The site on this Hyphomicrobiales acetyltransferase, a ribosomal protein N-acetylase, mixes nonpolar and aromatic surface with charges of both signs. A binder has to cover the first while accommodating the second. Here a 123-residue nanobody was edited against that site. Nothing was assayed, and all structures and effects on binding were computed.

Target sequence: MSIELRDASLSDLAGCHRCLDDVAREGRWLSRLGAPPLERYTAFVAGLREANAPQVVAVDREVVGWCDIAPDASPVRAHVGSLGMGLIASHRGQGLGQRLLTLALERARQRGLERIELSVLHDNAPARALYERLGFQIEGRRRRDWKRDGLYRDSILMALDLGAG

Starting nanobody: QVQLVESGGGLVQAGGSLRLSCAASGATSSINRVTWFRQAPGKEREFVAAVNLRTGRSTYLPSVKGRFTISRDNAKNTVYLQMSSLKPEDTAVYYCGGFSRGRNVRFYDIGYWGQGTQVTVSS

Backbone model:
Amino acid sequence: MSIELRDASLSDLAGCHRCLDDVAREGRWLSRLGAPPLERYTAFVAGLREANAPQVVAVDREVVGWCDIAPDASPVRAHVGSLGMGLIASHRGQGLGQRLLTLALERARQRGLERIELSVLHDNAPARALYERLGFQIEGRRRRDWKRDGLYRDSILMALDLGAG
Amino acid sequence: QVQLVESGGGLVQAGGSLRLSCAASGATSSINRVTWFRQAPGKEREFVAAVNLRTGRSTYLPSVKGRFTISRDNAKNTVYLQMSSLKPEDTAVYYCGGFSRGRNVRFYDIGYWGQGTQVTVSS
């Protein structure tokens, strides 16, 4: 098994987009049901690179997972990053998510971010367990934040305090 | 609403130069990044360059870095793509897109598009 964990480059754009789309289309793990159109995703990635933001990938011949932390655009929230991550099904349950998240958080500290936020679907137990293990604390719950086919799911708001810079 | 209009395309010999313009009008304060894409016949749309309208910072596709320069004229609400040392493989329709970041969604920028301008590079 030769899974590489590294900073993303622009050559990873298509692979990351496919990976995000694959995870989202499962309809279980992310609030999205598919990746944004490639052009919108590309604009997001260009913004991450411009901001020197953490974006790390797991690669097993192709991209199998990602973790990014987007710094907030507001001057009064410049110390805050918003986290998103995922792994394709074949690569879950092997500790890879923790390795990805750990690397991304290291990059966030190096970038000078002080607080990392995320939201996670209430019934995404594996992700919640991972975030708790890495020190994220629950800060709130948005009830009925998600609806599909008459079924509701809540979003759990979590954050990690990396300390003052 | 934001309206984007591309211009400056045309036919040029290999090694030549062109400057594309992306003129923005309307609620232009609602966009904070302009991105150039291109699409060659039979291929998927490809990222070329982007500029942050507030900071002026730019990002480039590696294959065009050093040959293309993206810039903004704030007074004219216009973004330029200066293309130099053009190659036949740069032949494509070039589109500009205007984007903003919504705090509620991590990936969604609100997107506005121009109609495209044809660039053809002959050998």

Numbering is sequential along each chain, without an antibody scheme, and residues belong to the binder unless labelled as target. Initially, F107 in CDR3 lay against target L20, R32, P36, Y41 and F44, while framework F37, F47 and W113 lined the target helix spanning E39 to A46. Each variant was made from, and compared with, the best design so far, called the reference.

## Variant 1: R57G, V105D

R57 in CDR2 rested against target E50, while V105 in CDR3 had no stable contact. Taken together, R57G and V105D were predicted to tighten binding, and the variant became the reference. D105 formed a salt bridge with target R32, G57 only grazed target E50, and T59 gained a hydrogen bond to the backbone of target A46. The new charge pair plausibly helped, although neither edit was isolated.

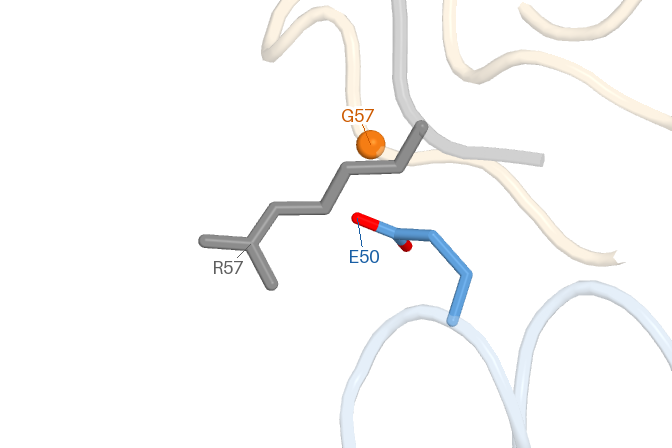
R57G beside target E50, with the old side chain gray, the new residue orange and target residues blue. Dashes in these pictures mark polar contacts in a single prediction; the discussion ignores those that don't recur across predictions.

## Variant 2: F99L, R101H

In CDR3, F99L replaced a ring lying on target A43, and R101H an arginine that brushed target A73. With these edits, predicted affinity fell sharply. No reliable pose emerged, leaving the cause unresolved.

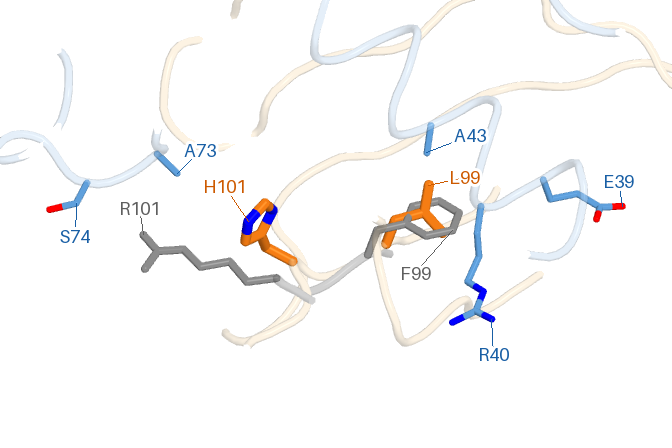
F99L and R101H with target E39, R40, A43, A73 and S74.

## Variant 3: G57S, R106W

G57 skimmed target E50, whereas R106 in CDR3 paired with target D68, hydrogen-bonded to target S82 and contacted target F44 and L83. Against the reference, G57S with R106W lost heavily on predicted affinity. The binder could not be placed with confidence. Tryptophan cannot form a salt bridge, which may have contributed.

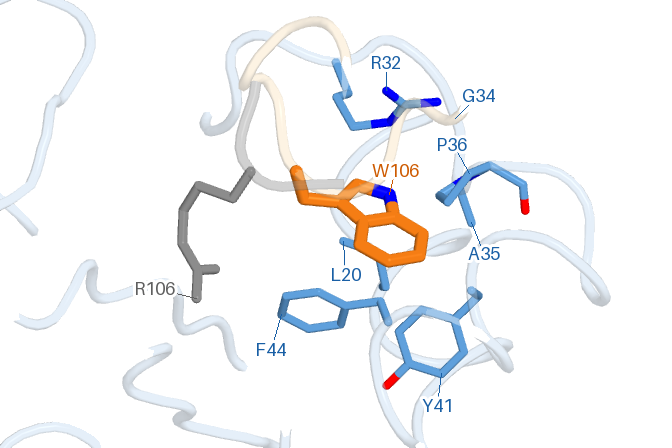
R106W laid onto the earlier pose, with target L20, R32, P36, Y41 and F44.

## Variant 4: G111D

G111D added a carboxylate at a CDR3 position with no persistent target contact. The computed change in binding was a large increase, and the edit was carried forward. D111 lay against target R40 and formed a salt bridge with it, probably supplying the charge complement that glycine lacked.

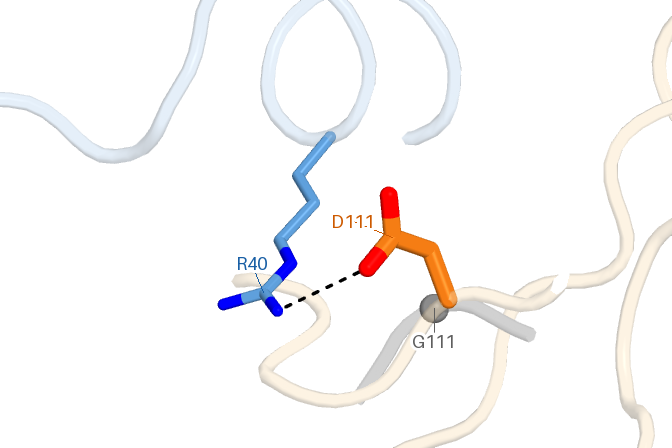
G111D with target R40.

## Variant 5: D105G, Y108N

D105G removed the partner of target R32, and Y108N removed a CDR3 ring from target A43 and F44. The variant behaved as a weaker binder in the model. G105 and N108 made only glancing contacts, and R33 in CDR1 lost its salt bridge to target E50. Lost charge pairing and lost packing could both have mattered.

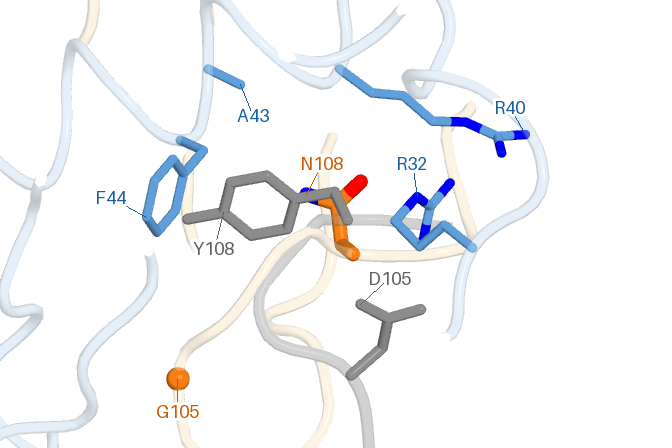
Y108N and D105G with target R32, R40, A43 and F44.

## Variant 6: R101K, R106N

R101 only brushed target F44, while R106 engaged target D68, S82 and L83. Together, R101K and R106N were predicted to loosen binding. K101 had no stable contact. N106 touched target F44 and hydrogen-bonded to target S82, but the salt bridge to target D68 was gone, a likely cost of the shorter, neutral side chain.

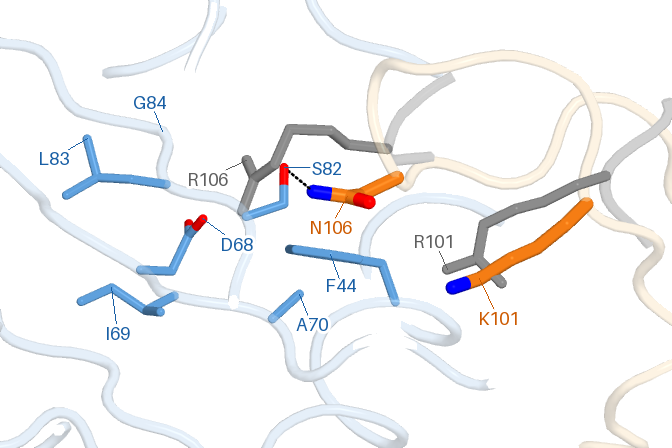
R106N and R101K with target F44, D68, S82 and L83.

## Variant 7: T59E, F99L

T59 in CDR2 contacted target A46 and R49 and hydrogen-bonded to the target backbone at A46 and E50. F99 covered target E39, R40 and A43. With T59E and F99L, modelled affinity dropped steeply. No dependable pose was obtained, though either edit could have disturbed the fit along this helix.

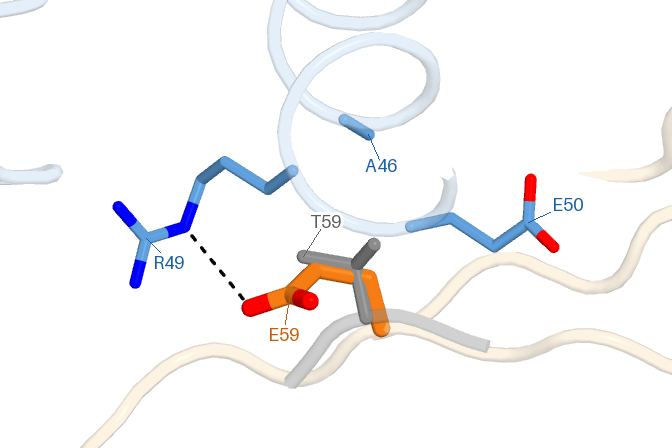
T59E with target A46, R49 and E50.

## Variant 8: D105E, I110P

D105E lengthened the acid paired with target R32, and I110P changed a CDR3 residue that grazed target R40. The variant trailed the reference by a wide margin in predicted affinity. The pose shifted and E105 lost the salt bridge, while P110 remained peripheral. Proline may have distorted the loop, or glutamate may have misplaced the charge.

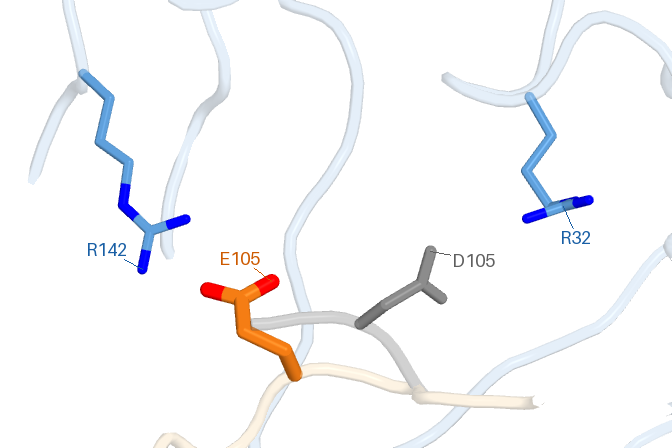
D105E with target R32 and R142.

## Variant 9: N52S

N52S shortened a CDR2 side chain hydrogen-bonded to target E50. Computed binding was essentially unchanged, and the reference was retained. S52 made no lasting contact, suggesting that the hydrogen bond was dispensable.

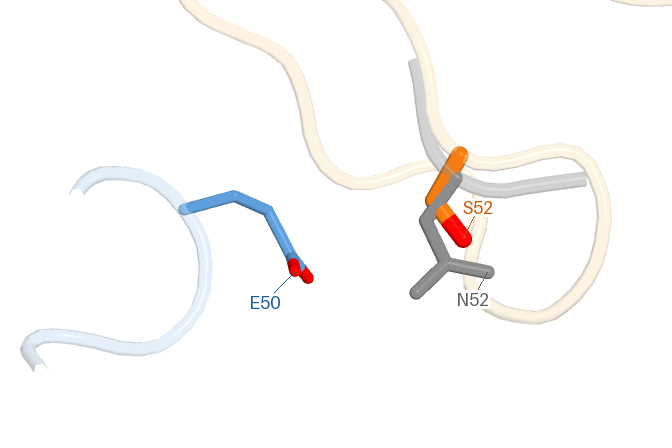
N52S with target E50.

## Variant 10: Y108D, D111G

Y108D replaced the ring on target A43 and F44, and D111G removed the acid paired with target R40. The variant was modelled as a severely compromised binder, without a trustworthy pose. The reversion presumably surrendered the earlier gain, and a carboxylate may also have suited the nonpolar patch poorly.

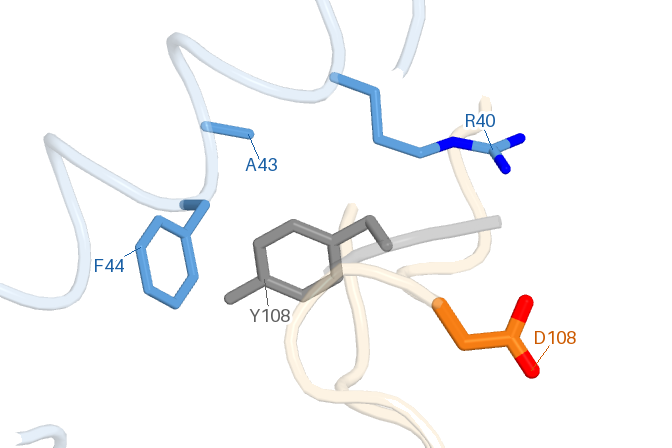
Y108D with target R40, A43 and F44.

## Variant 11: G57E

G57 made only marginal contact with target E50. Taken alone, G57E was predicted to weaken binding greatly. E57 pressed against target E50, so repulsion between the two carboxylates was a likely cause.

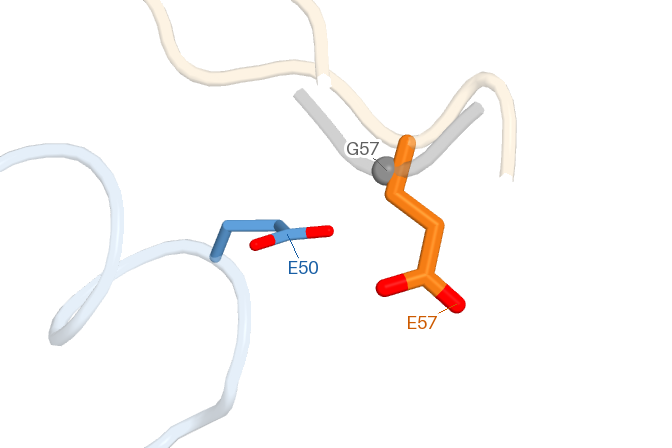
G57E with target E50.

## Variant 12: R54K, F99L

R54 in CDR2 skimmed target A73, and F99 lay across target E39, R40 and A43. Following R54K and F99L, expected affinity fell sharply, and the pose was uncertain. All three variants containing F99L fared this way, implicating loss of the ring, although that edit was never isolated.

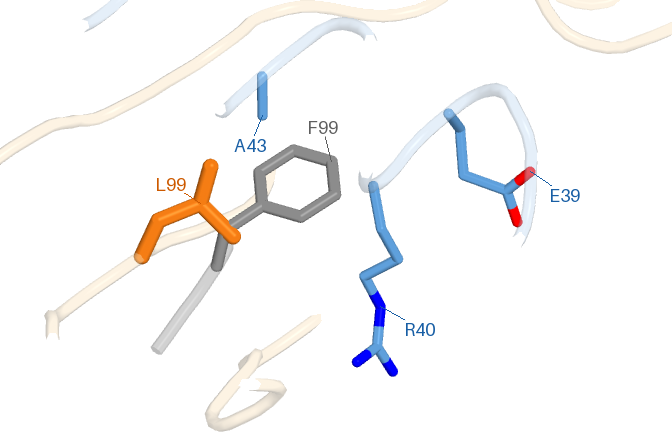
F99L with target E39, R40 and A43.

## Variant 13: G57A, S58A

G57A and S58A altered adjacent CDR2 residues that lightly touched target E50. Against the reference, the variant lost on predicted affinity. A57 now rested on target E50, and A58 had no stable contact. Position 57 may favor the small size or backbone freedom of glycine, but S58A could also have been responsible.

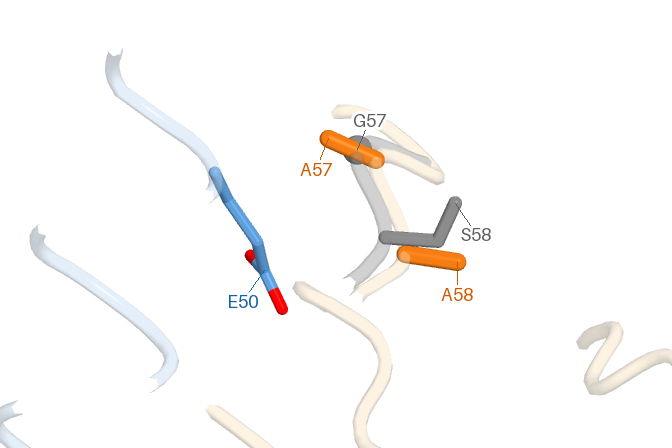
G57A and S58A with target E50.

## Variant 14: R106Y, D111Y

R106Y and D111Y replaced the salt-bridge partners of target D68 and R40, respectively. The calculated change in binding was a large decrease. No pose was reliable, plausibly because neutral tyrosines could sustain neither charge pair.

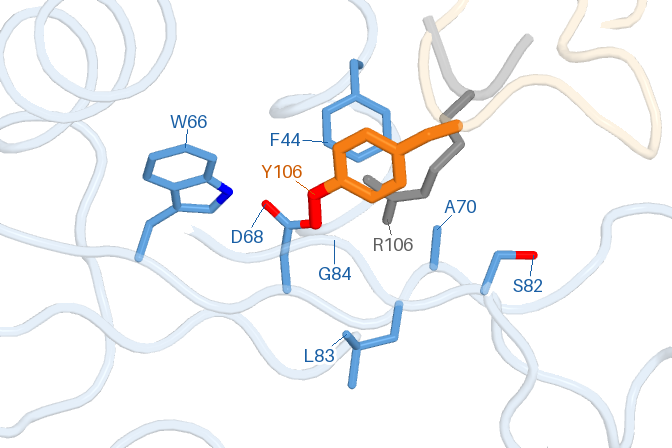
R106Y with target F44, W66, D68, S82 and L83.

## Variant 15: F99K

F99K exchanged the ring covering target E39, R40 and A43 for a flexible cation. The variant behaved as a much weaker binder in the prediction. K99 found no steady partner, the pose shifted, and F37 and F47 left target T42 and L10, respectively. The broad phenyl ring probably helped seat the binder on the helix.

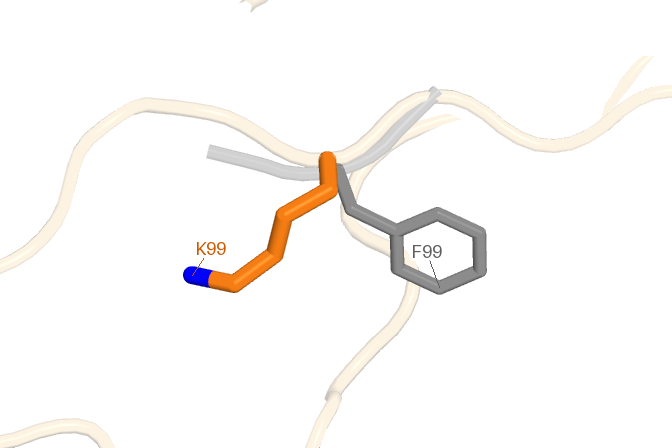
F99K, with the old binder laid onto the new pose and no target residue close enough to draw.

## Variant 16: Y108H, D111N

Y108 lay on target A43 and F44, and D111 paired with target R40. In combination, Y108H and D111N were expected to bind far less tightly than the reference. H108 disengaged and N111 merely brushed target R40, suggesting that similar shapes could not replace the larger ring, the charge, or both.

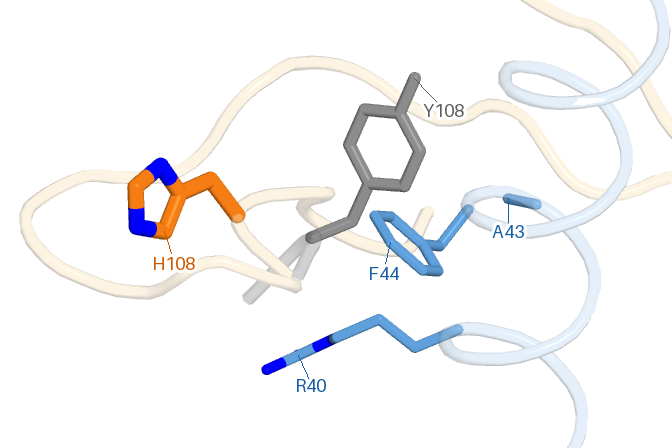
Y108H with target R40, A43 and F44.

## Variant 17: D109E, I110K

In CDR3, D109 hydrogen-bonded through its backbone to target R40, which I110 grazed. With D109E and I110K, predicted affinity rose, and the variant became the reference. Both positions kept the same contacts, while R106 added packing against target S82 and P62 left target L10. These changes did not clearly explain the gain.

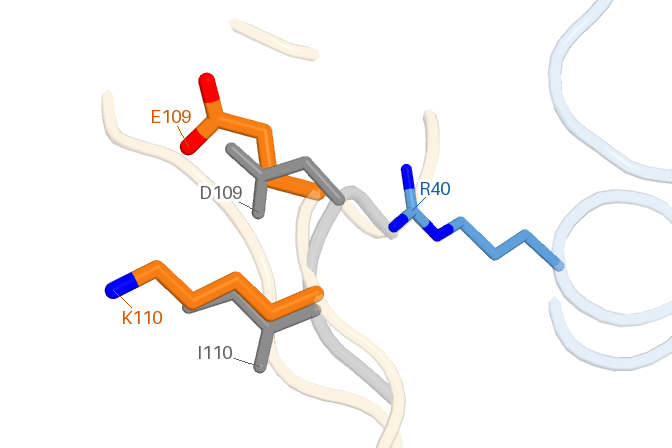
D109E and I110K with target R40.

## Variant 18: G57K, Y108R

G57K added a cation at the position skimming target E50, and Y108R replaced the ring on target R40, A43 and F44. The variant fell far behind the reference in modelled affinity and had no dependable pose. Crowding at position 57, lost aromatic packing or repulsion from target R40 could each have contributed.

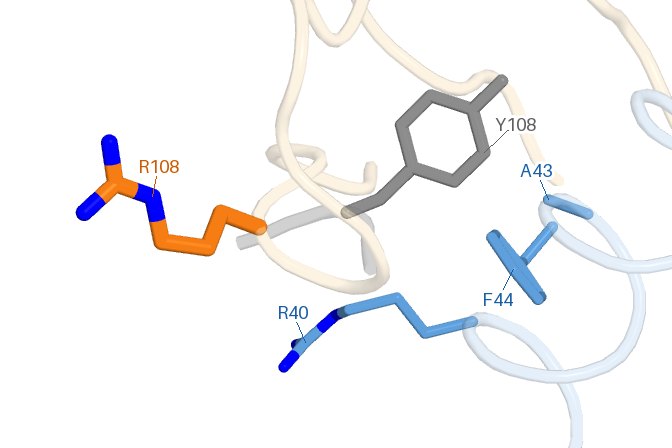
Y108R with target R40, A43 and F44.

## Final design and site preferences

Variant 17 was the best design overall. It carried R57G, V105D, D109E, I110K and G111D, had a confidently modelled interface, and was predicted to bind far better than the starting nanobody.

Final sequence: QVQLVESGGGLVQAGGSLRLSCAASGATSSINRVTWFRQAPGKEREFVAAVNLRTGGSTYLPSVKGRFTISRDNAKNTVYLQMSSLKPEDTAVYYCGGFSRGRNDRFYEKDYWGQGTQVTVSS

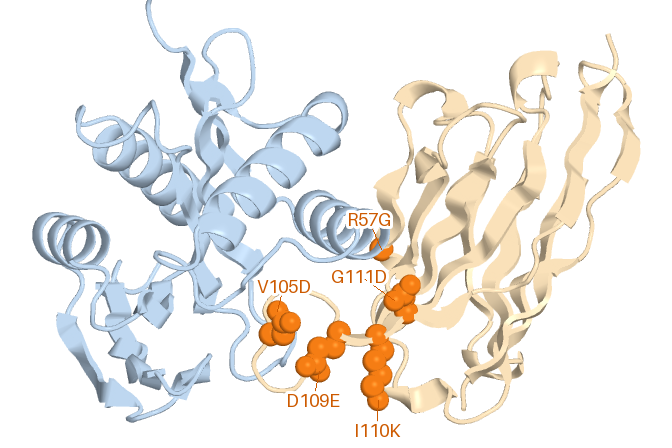
The final complex, with the target pale blue, the binder pale orange and side chains that differ from the start as orange spheres.

The predictions favored a CDR3 that combined aromatic packing with matched charges. F99, F107 and Y108 covered the target surface around A43 and F44, supported along the same helix by framework F37, F47 and W113 and by T59 in CDR2. Around this core, aspartates at 105 and 111 met target R32 and R40, and arginines at 33 and 106 met target E50 and D68. Single edits gave the clearest support to aspartate at 111 and phenylalanine at 99, whereas the evidence for D105, R106 and Y108 came from paired edits.

The predictions also favored glycine at 57 and the E109 and K110 pair, and tolerated serine at 52. They argued against an acid at 57 beside target E50, against smaller or charged replacements for the rings at 99 and 108, and against removing the CDR3 salt bridges.